# Substitutions in an antibody Fv against a RelE/ParE family toxin

The target is a type II toxin-antitoxin system RelE/ParE family toxin from Campylobacterales.

Target sequence: MKVEFNNKAKKDFSKLDKTIQIQILKKLKFIESLDNPKDDGKPLAGNLLGLWRYRSGDYRILTQILDDRLVVLVVKISHRKNTYK

Starting Fv, numbered sequentially along each chain: VH: EVQLVQSGAEVKKPGASVKVSCKASGYDFLFDSIHWVRQAPGQGLEWIGGIFPKSGNTKYRQKFQGRVTMTADTSTSTVYMELSSLRSEDTAVYYCARDEFIYRDGYIWYIIDVWGQGTLVTVSS VL: DVQVTQSPSSLSASVGDRVTITCRSSQSLLNSSSNSDLSWYLHKPGKAPQLLIYEVSNRASGVPDRFSGSGSGTDFTLTISSLQPEDFATYYCMQYVRRRLTFGQGTKVEIK

All structures and binding outcomes described here are computed by a model, and none is measured.

## Candidate 1

Will the target be bound less tightly after VH Y103→S and VL D37→A?

Prediction: Yes, less tightly. In CDR-H3, the ring of VH Y103 rests against the target's hydrophobic F5, F13 and L25. The much smaller serine no longer reaches F5. In CDR-L1, alanine removes the salt bridge from VL D37 to target K2. Either loss could account for the result, and the starting Fv remains the parent sequence.

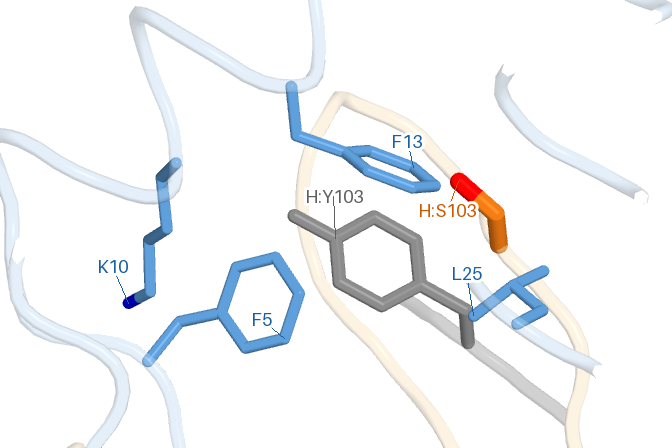
VH Y103→S, with the old side chain in gray, the new one in orange and target F5, K10, F13 and L25 in blue. Here and below, any dashes link polar atoms that lie close in one sampled model; the text counts only contacts that most of the models share.

## Candidate 2

What is the net effect on binding when the parent sequence receives VH Y107→L and VL N31→Y?

Prediction: A net gain. VH Y107 in CDR-H3 only grazes target K10, whereas leucine settles against the strand residue E4. In CDR-L1, VL position 31 trades a glancing contact with target K2 for one with R69.

Elsewhere, salt bridges form from VH K59 to target D35 and from VH D105 to target K10, while VH I108 shifts from target V3 to L25. The loops may be seating better, though neither substitution can be credited alone. Both are carried forward.

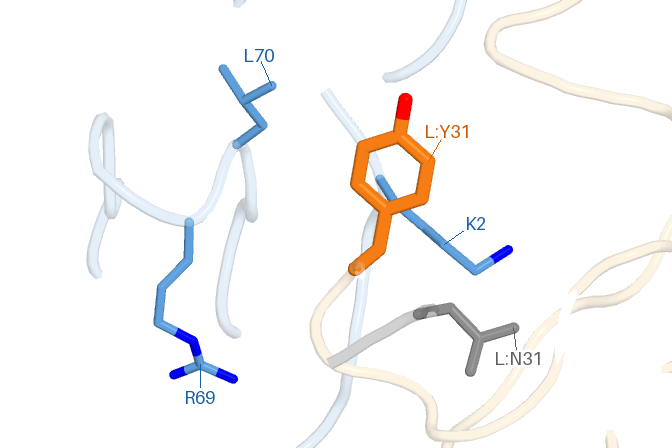
VL N31→Y beside target K2, R69 and L70.

## Candidate 3

Is the variant with VH K59→N and VH G106→V better, worse or the same as the parent sequence for binding?

Prediction: Far worse. Asparagine in CDR-H2 gives up the salt bridge to target D35. In CDR-H3, VH G106 makes a backbone-to-backbone hydrogen bond with the target strand at F5; valine loses it and leans on target K10. The contacts of VH Y103, D105 and L107 with target F5, K10 and E4, respectively, also disappear. A branched side chain may push the loop off the strand, although this pair cannot separate the two effects. Neither is kept.

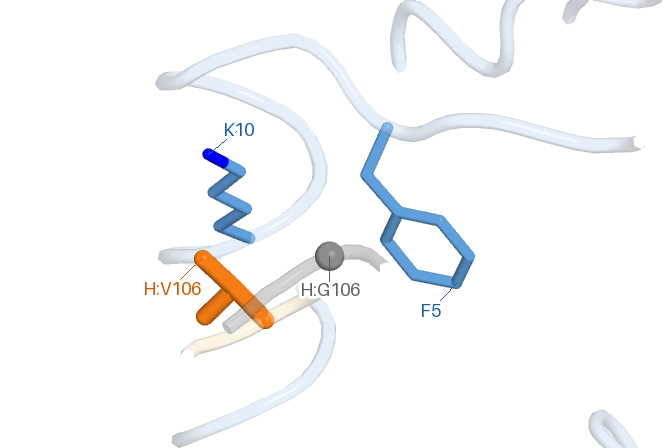
VH G106→V with target F5 and K10.

## Candidate 4

Could VH S55→A and VH L107→I give the binder a tighter hold on the target?

Prediction: No, the hold stays similar. Alanine in CDR-H2 still touches target F30 but has no hydroxyl to bond with S33, and isoleucine loses leucine's contact with target E4. Other contacts reshuffle: VH N57 gains a hydrogen bond to target S33 and VH I108 regains target V3, while the VH D105 salt bridge is among the losses. These changes may roughly cancel, and the parent sequence stands.

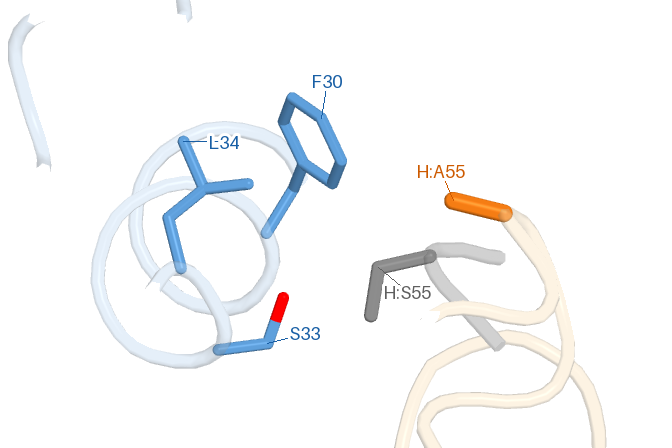
VH S55→A near target F30, S33 and L34.

## Candidate 5

Will the target be held less tightly after VH I102→T and VL S33→D?

Prediction: Yes, less tightly. Neither position, in CDR-H3 and CDR-L1 respectively, makes lasting contact with the target before or after. Yet the salt bridges to target D35 and K10 vanish, as does the backbone hydrogen bond from VH F31 to target K29. New contacts from VH I108 to target F5 and VH Y110 to target K2 apparently do not compensate. An indirect change in loop shape is plausible, and the pair is dropped.

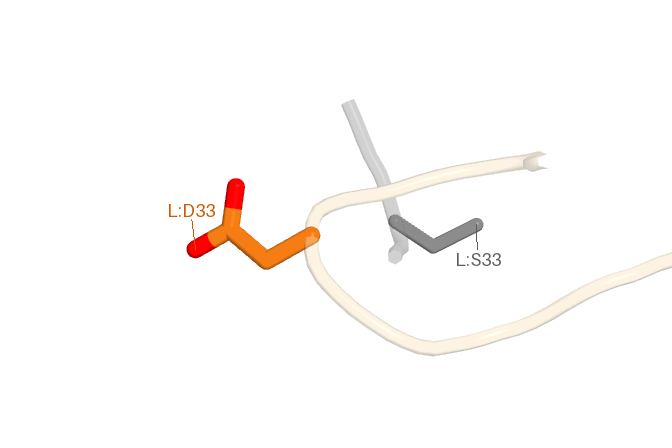
VL S33→D, with the old binder overlaid on the new pose and no target residue near enough to draw.

## Candidate 6

What is the net effect on binding of VH F101→Y?

Prediction: A net gain. Both rings, in CDR-H3, lie against L25 and K29 on a target helix. Tyrosine preserves that fit and adds a hydroxyl, which might suit the border between hydrophobic and charged surface. No new hydrogen bond appears, however, so the contacts do not explain the gain. VH Y101 joins the parent sequence.

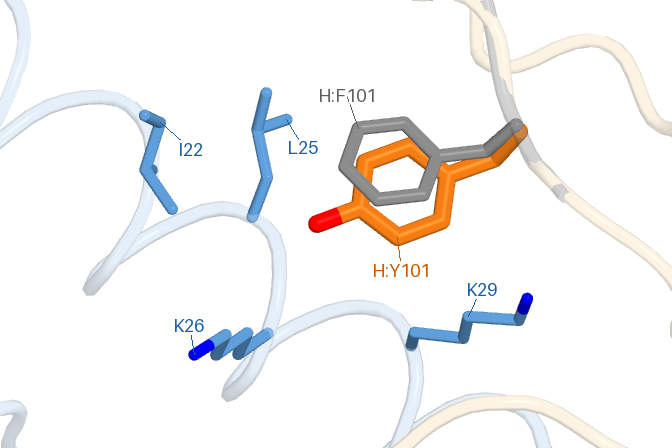
VH F101→Y with target I22, L25, K26 and K29.

## Candidate 7

With VH F31→Y and VL N35→Y, is binding better, worse or the same?

Prediction: About the same. In CDR-H1, VH Y31 keeps the contact with target K26, adds one with F30 and makes a backbone hydrogen bond to K29. VL position 35 in CDR-L1 has no stable target contact as either residue. The extra contacts bring no clear predicted benefit, so neither substitution is kept.

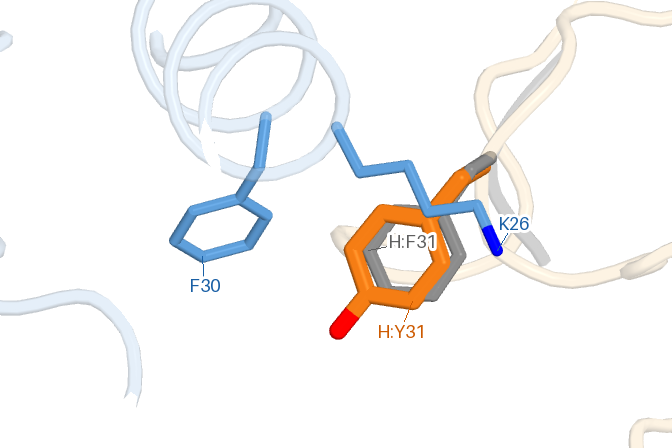
VH F31→Y beside target K26 and F30.

## Candidate 8

Could VH G106→V on its own tighten the binder's hold?

Prediction: No, the hold is far looser. As in candidate 3, valine meets target K10 and the backbone hydrogen bond with target F5 is lost. VH D105, L107 and Y110 also lose their contacts with target K10, E4 and K29, respectively. This substitution alone is thus enough for a large predicted loss. Glycine has no side chain and can adopt backbone angles that valine disfavors, which probably lets CDR-H3 pair with the target strand. VH G106 stays.

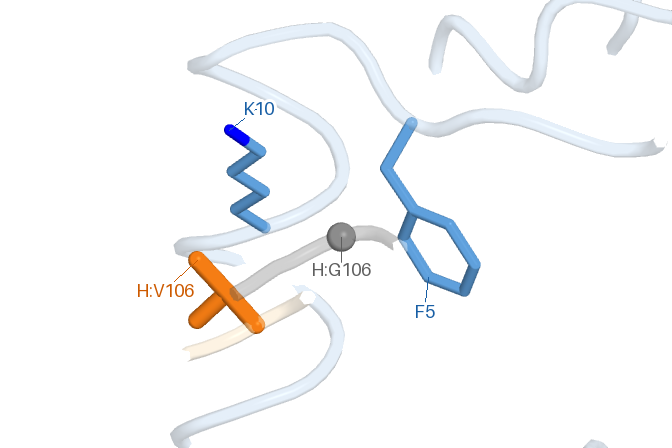
VH G106→V next to target F5 and K10.

## Candidate 9

Will the target be bound less tightly after VL S32→F and VL R99→I?

Prediction: No, about equally tightly. Phenylalanine in CDR-L1 loses serine's hydrogen bond to target E4. Isoleucine in CDR-L3 still touches target S33 but lacks arginine's hydrogen bond to its backbone. These bonds may be worth little in competition with water, or a new contact between VH L107 and target K2 may offset them. The parent sequence is unchanged.

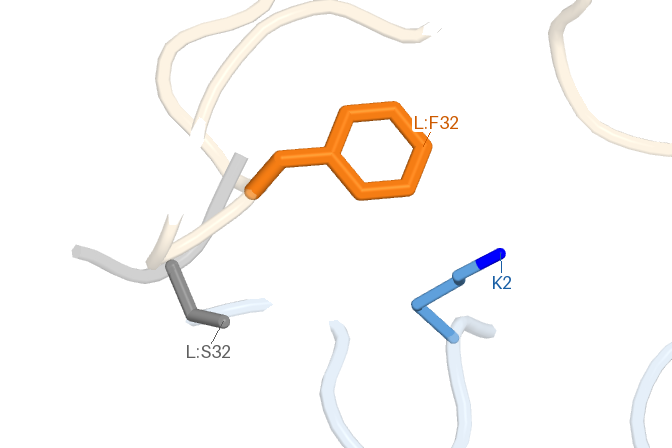
VL S32→F near target K2, with the old binder overlaid on the new pose.

## Candidate 10

What is the net effect on binding when the parent sequence is altered by VH Y103→N?

Prediction: A large net loss. The variant cannot be placed reliably on the target, so its contacts are unknown. Tyrosine spans target F5, F13 and L25, a hydrophobic patch where a strand meets helices. Together with the serine in candidate 1, this suggests that a small polar residue is a poor substitute for the ring. VH Y103 is retained.

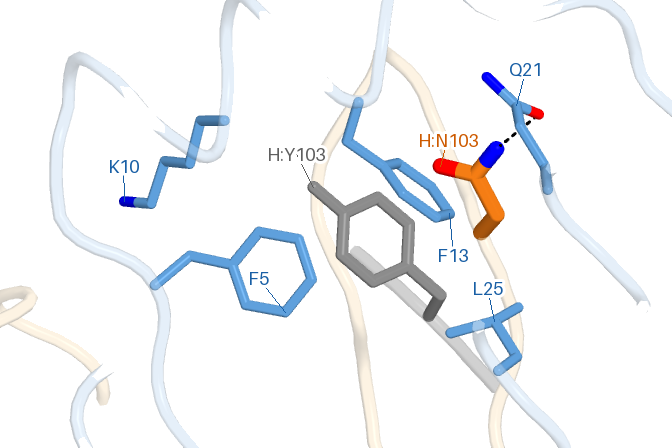
VH Y103→N with target F5, K10, F13, Q21 and L25.

## Candidate 11

Does the VH D105→W variant bind better, worse or the same as the parent sequence?

Prediction: About the same. Aspartate in CDR-H3 forms a salt bridge with target K10, which tryptophan merely brushes. The bridge therefore seems dispensable, and its disappearance is unlikely to be the main cause of the predicted losses in candidates 3, 5 and 8. The parent sequence keeps VH D105.

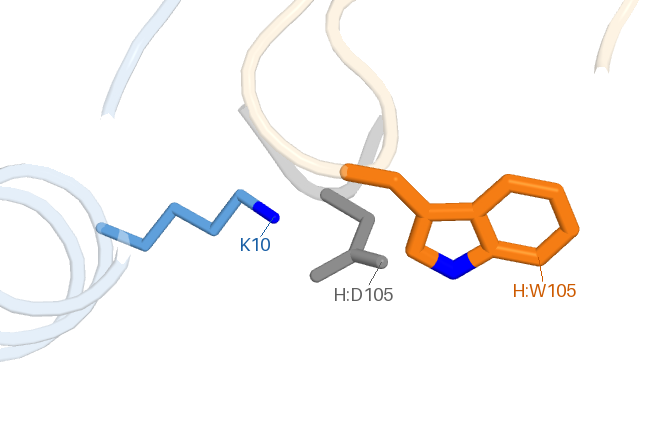
VH D105→W beside target K10.

## Candidate 12

Could VH K54→W give the binder a tighter hold?

Prediction: No, a far looser one. In CDR-H2, VH K54 lies against target F30, and lysine's flexible hydrocarbon stem is well suited to flanking a ring. The model finds no dependable arrangement for the tryptophan variant. A rigid, bulky indole may not fit here, but there are no reliable contacts to confirm that. The substitution is discarded.

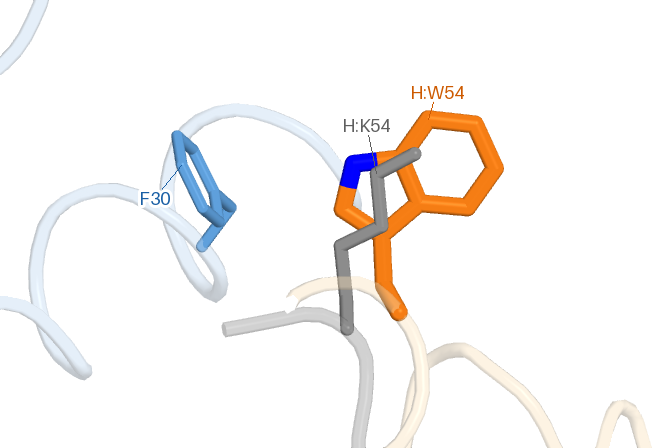
VH K54→W with target F30.

## Candidate 13

Will the target be bound less tightly after VH F31→Y and VH F52→H?

Prediction: Yes, far less tightly. VH F52 in CDR-H2 covers K29, F30 and S33 on the target helix, and the smaller, more polar histidine loses K29. VH Y31 keeps its contact with target K26, while VL R98 parts from target L70. Since VH F31→Y is tolerated in candidate 7, histidine is the likelier cause, though this pair does not isolate it. Neither is carried forward.

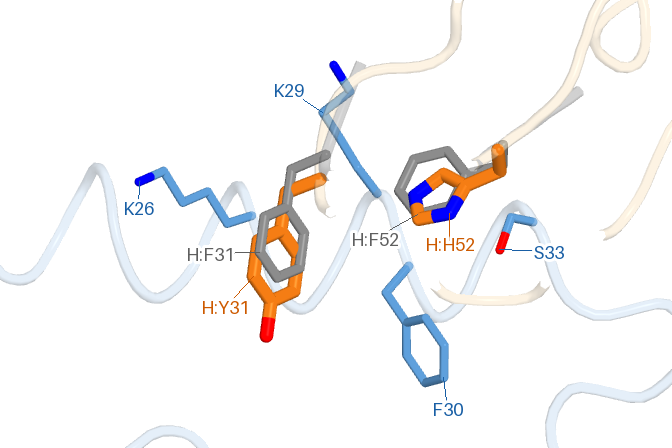
VH F52→H and VH F31→Y with target K26, K29, F30 and S33.

## Candidate 14

What is the net effect on binding of VH Y110→E together with VL S32→Q?

Prediction: A large net loss. VH Y110 in CDR-H3 rests against target K29 and E32 and hydrogen-bonds to E32. Glutamate instead puts a negative charge beside that acidic residue. VL Q32 loses serine's hydrogen bond and only skims target E4 and R69.

VH Y101 picks up target L28 and E32, but VH D105, G106 and L107 lose their links to target K10, F5 and E4. Charge repulsion plausibly displaces the loop, especially as candidate 9 tolerates losing the VL S32 bond. The parent sequence stands.

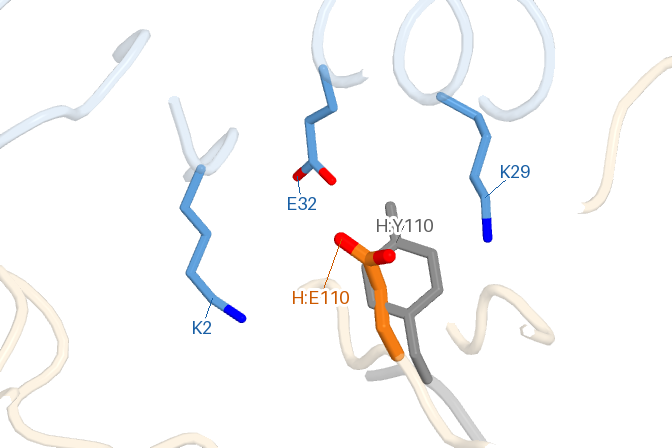
VH Y110→E near target K2, K29 and E32.

## Candidate 15

Is the VL L38→I variant better, worse or the same for binding the target?

Prediction: Better. Neither residue at this CDR-L1 position engages the target steadily, and the only other change is that VL Y31 stops touching target K2. The contacts do not explain the gain, though isoleucine's different branching might adjust how the loop is supported. VL I38 is carried forward.

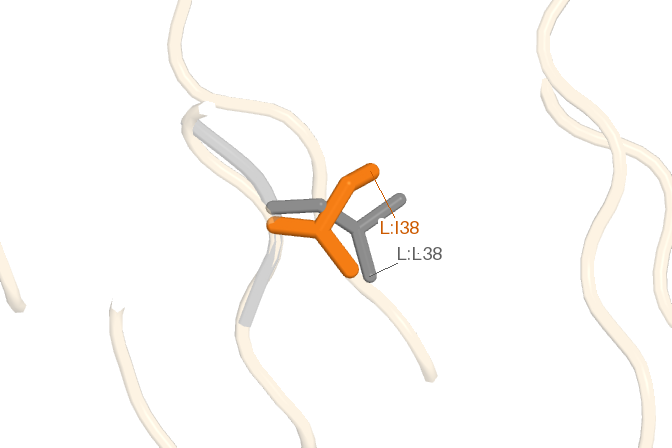
VL L38→I, with no target residue close enough to show.

## Candidate 16

Could VH F52→H alone give the binder a tighter hold?

Prediction: No, a looser hold. Histidine again keeps target F30 and S33 but loses K29. VH D28 also stops resting against target K26, while VL Y31 regains target K2. Histidine alone is thus unfavorable, probably because it covers the helix less well than phenylalanine. The predicted loss is smaller than in candidate 13, which has a second substitution and an earlier parent sequence. VH F52 stays.

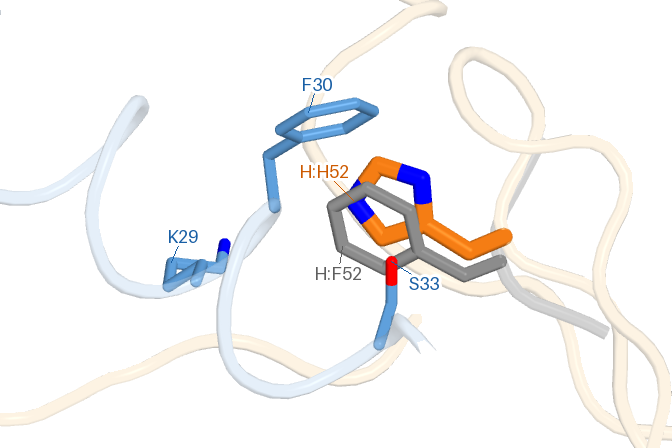
VH F52→H beside target K29, F30 and S33.

## Candidate 17

Will the target be bound less tightly after VH E100→G?

Prediction: No, about equally tightly. This CDR-H3 position makes no persistent target contact as either residue. VH L107 gains a contact with target K2 and VL S32 a hydrogen bond to target E4, while VH N57 no longer rests against target S33. The glutamate side chain appears to matter little, and the parent sequence is kept.

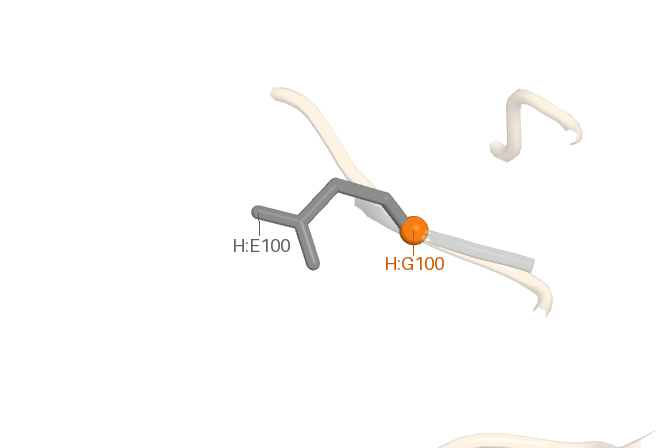
VH E100→G, with no target residue near enough to draw.

## The final design

The best design overall is candidate 15, which carries VH F101→Y, VH Y107→L, VL N31→Y and VL L38→I. It is predicted to bind far better than the starting Fv, and its interface is modelled with confidence.

Final sequence: VH: EVQLVQSGAEVKKPGASVKVSCKASGYDFLFDSIHWVRQAPGQGLEWIGGIFPKSGNTKYRQKFQGRVTMTADTSTSTVYMELSSLRSEDTAVYYCARDEYIYRDGLIWYIIDVWGQGTLVTVSS VL: DVQVTQSPSSLSASVGDRVTITCRSSQSLLYSSSNSDISWYLHKPGKAPQLLIYEVSNRASGVPDRFSGSGSGTDFTLTISSLQPEDFATYYCMQYVRRRLTFGQGTKVEIK

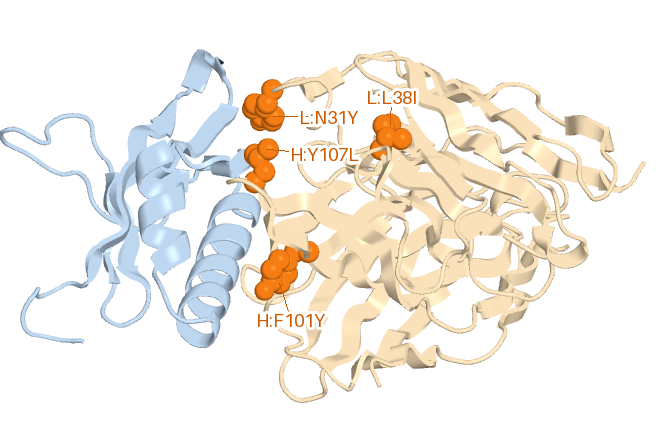
The whole final complex, with the target pale blue, the binder pale orange and the side chains that differ from the start as orange spheres.

## What this target wants from a binder

The predictions favor an interface carried mainly by VH. In CDR-H3, they favor a large aromatic at VH 103 over target F5, F13 and L25, glycine at VH 106 for backbone pairing with target F5, and tyrosine at VH 110 to hydrogen-bond with target E32. Tyrosine is preferred to phenylalanine at VH 101, against target L25 and K29.

Along the target helix, they favor phenylalanine at VH 52 and the slender lysine at VH 54. VH D28 and D32 form salt bridges with target K26 and K29, although no candidate tests them. VH L107 and VL Y31 are favored as a pair, and VL I38 helps without direct contact. The salt bridge at VH 105 and the hydrogen bonds at VH 55, VL 32 and VL 99 appear replaceable.

The predictions argue against small polar residues at VH 103, valine at VH 106, tryptophan at VH 54, histidine at VH 52 and, probably, a negative charge facing target E32. They also disfavor VH T102 combined with VL D33, so positions that do not touch the target still need care.